A leucine on a helix of the target, a bacterial peptidase M4 C-terminal domain-containing protein, lay at the center of the binding site, where the first and third helices of a 67-residue minibinder met it. All structures and outcomes reported here come from computation, not from affinity measurements.

Target sequence: MNRGALKGPFFYGRRKPLPRNGGVHTNSGIVNKAAYLLSQGGTHYGVSVTGIGRDKMGNIFYRALAYYLTPTANFSQLRAACVQAAADLYGSTSQEVNAVKQAFNAVGVY

Starting binder sequence: DDDDDEVKKMFKRLIRIAKKMKENSDDKEEIDELIEEFIELFKKAKNTEESIDAIIDFAIKLLSFLP

The starting design served as the current lead. The first mutation, M10Y, replaced a methionine on binder helix 1 that rested against target Y62. Predicted binding was greatly reduced. The tyrosine still met Y62, and binder R13 gained a hydrogen bond to the backbone of target A66, so the contacts did not explain the loss.

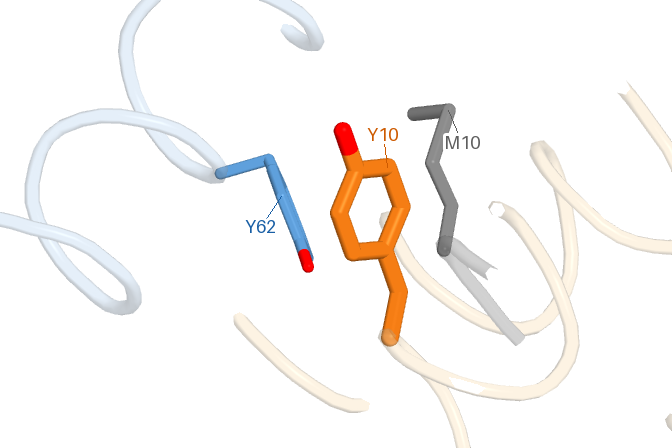
M10Y beside target Y62, with the old side chain in gray, the new one in orange and target residues in blue. Here and below, any dashes link polar atoms that lie close in one sampled model; the discussion ignores those that don't recur across predictions.

I60M changed a helix 3 isoleucine that contacted target N32, A35 and M57. The mutant came out far behind in the prediction. Methionine kept A35 but exchanged the others for target V31 and F61, and binder I56 lost target M57. The site probably suited a compact, branched side chain better than a long, flexible one.

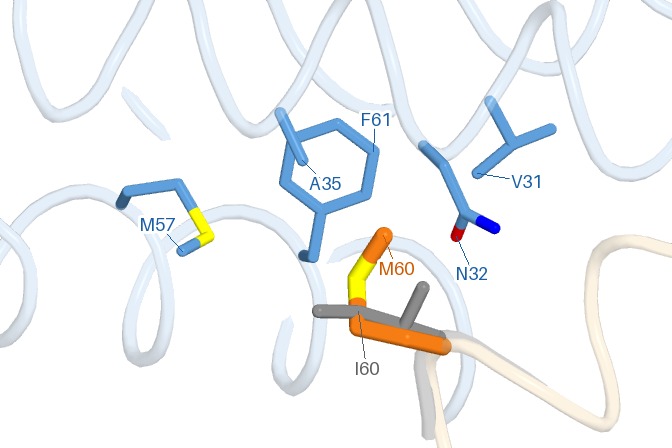
I60M among target V31, N32, A35, M57 and F61.

Binder D53, on helix 3, formed a salt bridge with target R54. Its mutation, D53S, was expected to reduce affinity. Serine still hydrogen-bonded to R54, suggesting that a neutral partner could not fully replace the attraction between opposite charges.

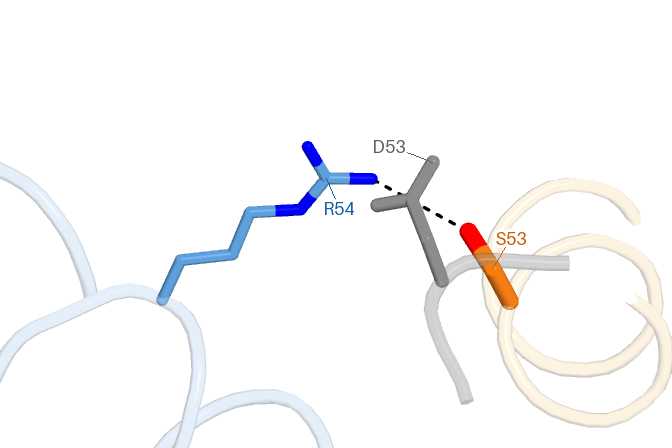
D53S beside target R54.

L14F enlarged a helix 1 leucine lying against target Y62 and L65. By the model, this mutant was much less likely to bind. Phenylalanine added target A66, but the binder shifted, with its I17 losing A66 and its I56 losing target M57. The ring may have been too bulky for the original fit.

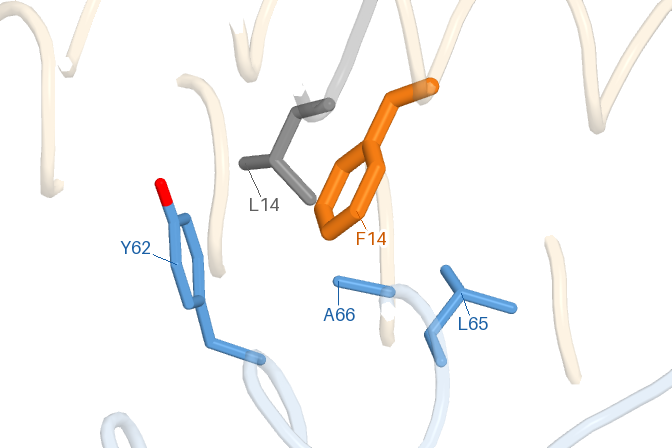
L14F with target Y62, L65 and A66.

R13L removed a helix 1 arginine that both lay against target Y67 and hydrogen-bonded to it. Predicted binding was reduced. Leucine touched target A66 instead, while binder I17 lost that residue. Arginine's reach and polar tip were probably needed to engage the tyrosine.

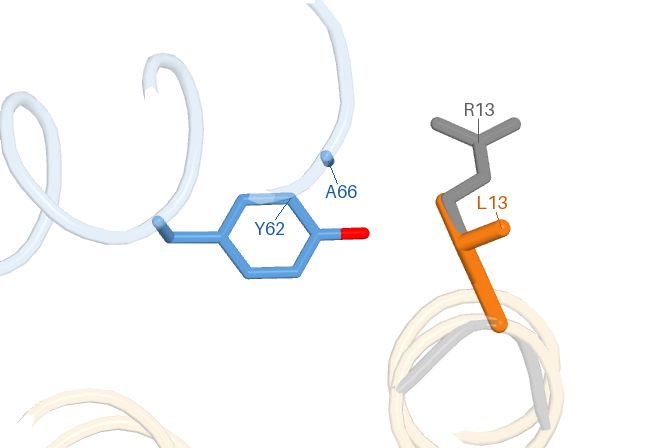
R13L near target Y62 and A66, with the old binder laid onto the new pose.

F65S altered a helix 3 phenylalanine that had no consistent contact with the target. Predicted binding was essentially unchanged, and the current lead was retained. Serine also found no lasting partner, which likely explained the tolerance of so different a side chain.

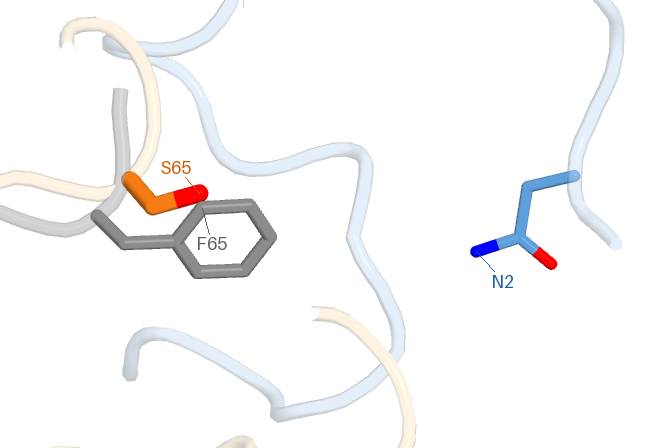
F65S with target N2.

I60N placed a polar amide where binder I60 met target N32, A35 and M57. The mutation was expected to reduce affinity sharply. The binder could not be placed reliably, so no new contacts were assigned. Together with I60M, this suggested that both hydrophobicity and shape mattered here.

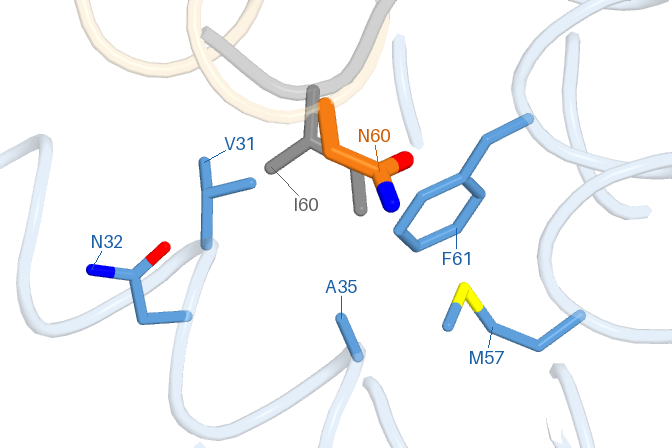
I60N with target V31, N32, A35, M57 and F61.

In the binder's C-terminal loop, L66 nestled against target A73, F75 and L78. The mutant L66I came out far behind in the prediction. Isoleucine kept F75 and L78, traded A73 for target N74, and made a backbone hydrogen bond to target N27. As the two side chains are isomers, the position of the branch was the likely cause.

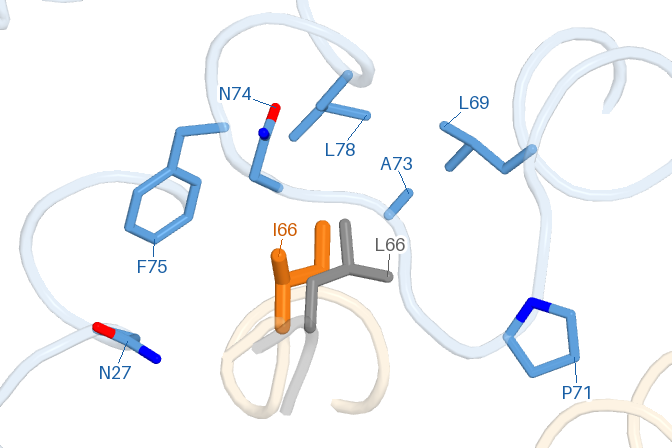
L66I with target N27, L69, P71, A73, N74, F75 and L78.

L66R introduced a charge at the same position, next to target A73, F75 and L78. Predicted binding fell steeply. Arginine hydrogen-bonded to the backbone of target P71 and A73 and touched T72, A73 and F75, but not L78. The binder moved: its L14 lost target Y62 and its I17 lost target L65 and A66, while its M10 and R13 gained contacts there. The new bonds apparently did not repay the loss of leucine's nonpolar fit.

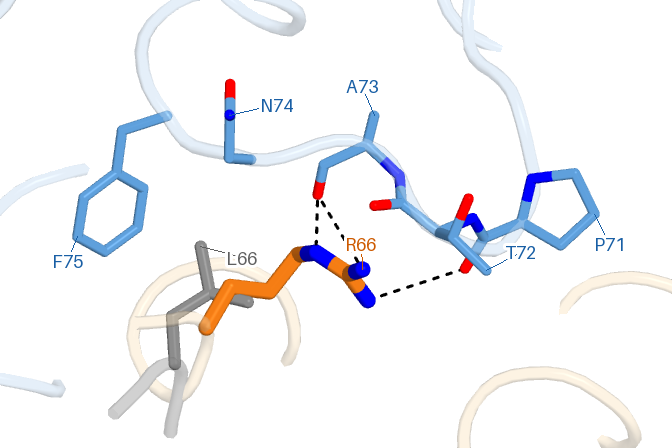
L66R with target P71, T72, A73, N74 and F75, with the old binder overlaid on the new pose.

K20Y replaced a helix 1 lysine that only grazed target P71. The mutant was less likely to bind, by the model. Tyrosine settled against P71, while binder I60 lost target N32. A local gain may have been offset elsewhere, although the contacts gave no clear cause.

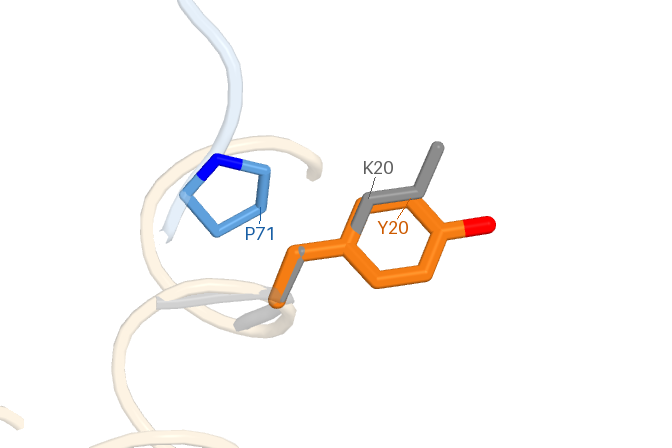
K20Y beside target P71, with the old binder superimposed on the new pose.

A59S added a hydroxyl to a helix 3 alanine that lightly touched target L65. Predicted binding was improved, and this mutant became the current lead. Serine brushed target Y62 as well as L65. It may have filled a small gap, but such faint contacts did not establish why it helped.

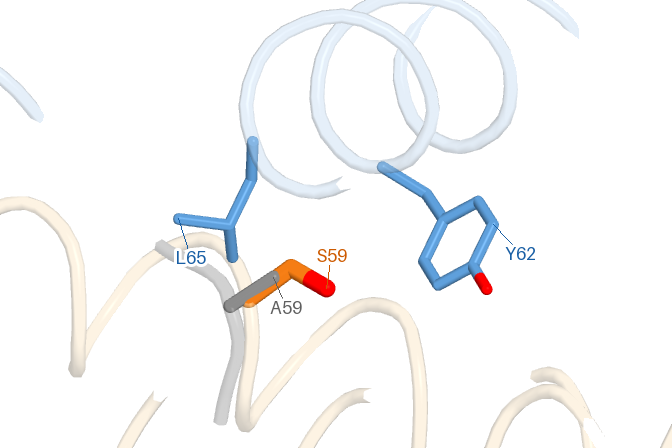
A59S with target Y62 and L65.

S59F exchanged that serine, in light contact with target Y62 and L65, for an aromatic residue. In the prediction, the mutant finished far behind the current lead. Phenylalanine reached target F61, L65 and L69, but the binder shifted, and its M10, R13, L14 and I17 changed contacts as they had with L66R. The position seemed to have room only for a small residue, and serine was kept.

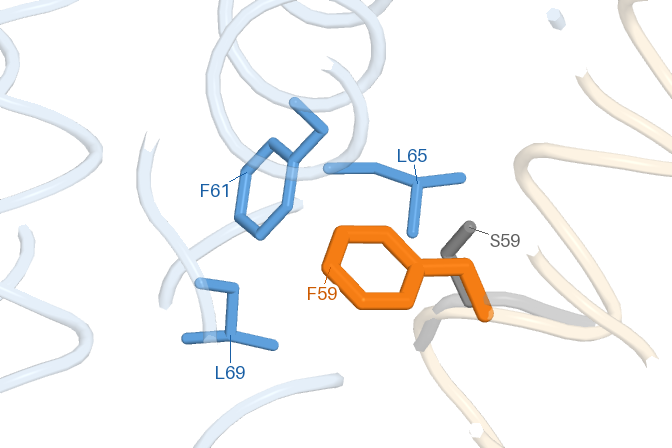
S59F with target F61, L65 and L69, with the old binder laid onto the new pose.

M21W enlarged a helix 1 methionine that contacted target P71. The mutation was expected to enhance affinity, making A59S/M21W the current lead. Tryptophan spanned target L65, T70 and P71. Binder N24 moved from target T72 to P71, and binder L62 gained target L65. The broad indole ring probably helped by bridging the target's helix and adjoining loop.

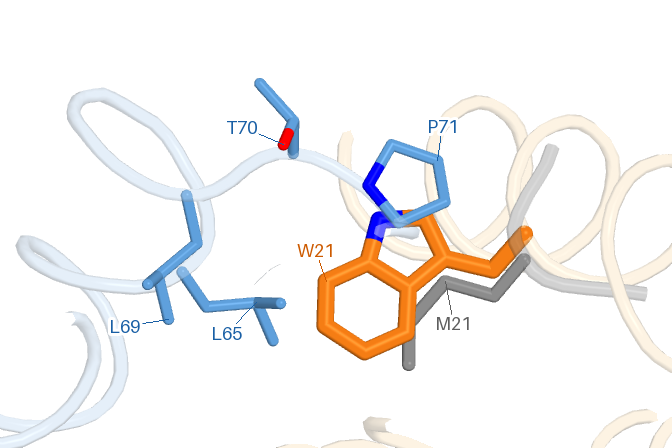
M21W with target L65, L69, T70 and P71.

M10E put a carboxylate where binder M10 leaned on target Y62. Predicted binding was greatly reduced relative to the current lead. Glutamate still touched Y62, while binder R13 lost its packing against target A66. Taken with M10Y, this suggested a preference for a flexible, nonpolar side chain beside the target's ring.

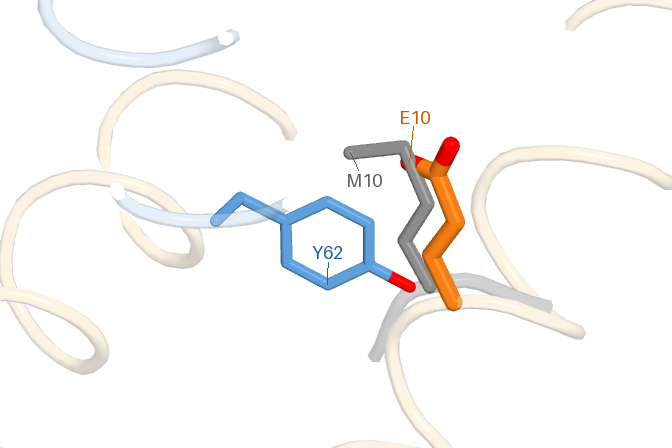
M10E beside target Y62.

Binder S64, near the end of helix 3, touched target S28 and made a backbone hydrogen bond to target N27. S64G left predicted binding about the same and was not carried forward. Glycine only skimmed target V24, N27, S28 and V31, while binder I60 gained target N32. The serine's contacts seemed either minor or readily compensated.

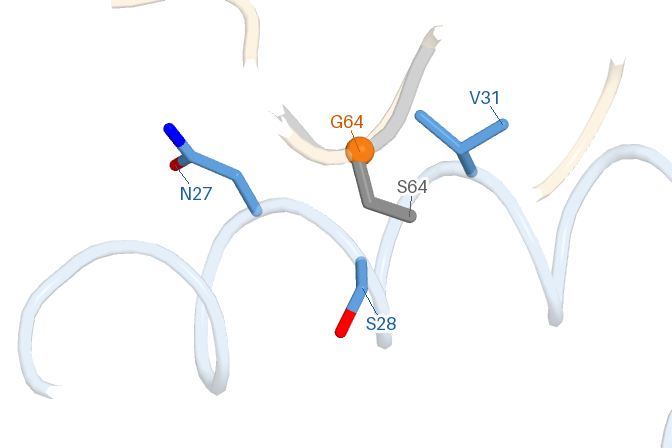
S64G with target N27, S28 and V31, with the old binder overlaid on the new pose.

L66F changed the loop leucine, which in the current lead contacted target A73 and L78 and made a backbone hydrogen bond to target N27. The model rated the mutant much less likely to bind. Phenylalanine kept A73 and L78 and added target N74, but the hydrogen bond disappeared. Since L66I had that bond and also fell far behind, leucine's shape was the more likely requirement.

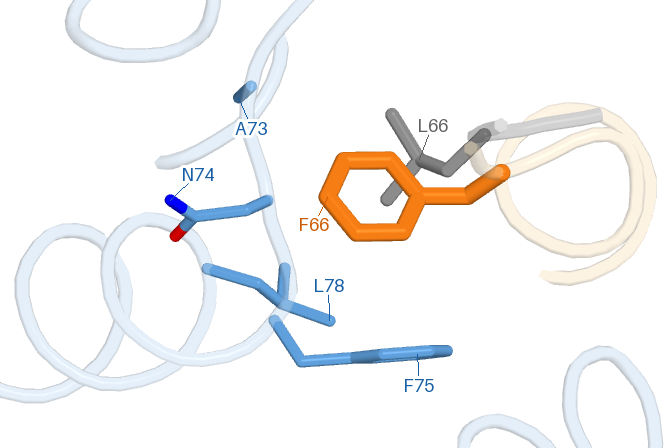
L66F with target A73, N74, F75 and L78.

The best design overall was A59S/M21W, which came out ahead of the starting binder in the prediction and had a confidently modelled interface.

Final binder sequence: DDDDDEVKKMFKRLIRIAKKWKENSDDKEEIDELIEEFIELFKKAKNTEESIDAIIDFSIKLLSFLP

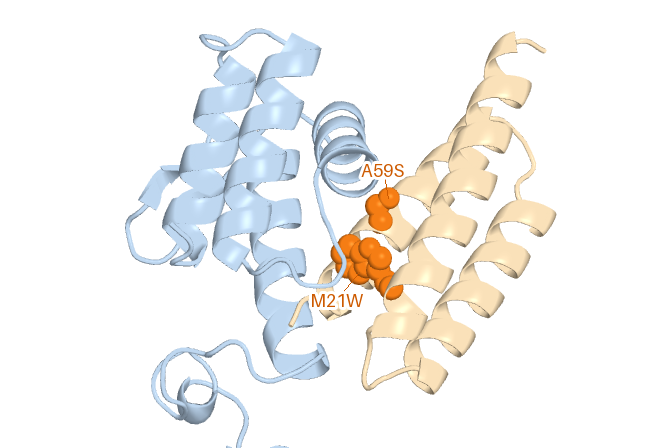
The final complex, with the target in pale blue, the binder in pale orange and the side chains changed by A59S/M21W as orange spheres.

The predictions favored a closely fitted nonpolar face over the target helix bearing M57, F61, Y62 and L65. On the binder, this meant flexible methionine at 10, leucine at 14 and branched isoleucine at 60, with leucine at 66 against target A73 and L78. Binder I17, I56 and L63 also lined this face but were not mutated. Among polar contacts, the model preferred binder D53 paired with target R54, and binder R13 reaching target Y67. The predicted gains came from a small serine at binder position 59 and a broad tryptophan at 21, while positions 64 and 65 tolerated the smaller residues tried. The changes to avoid in the binder, by the model, were aromatic rings at 10, 14, 20, 59 and 66, charge at 10 and 66, a polar amide at 60, loss of the charged side chains at 13 and 53, and even conservative changes of shape at 60 and 66.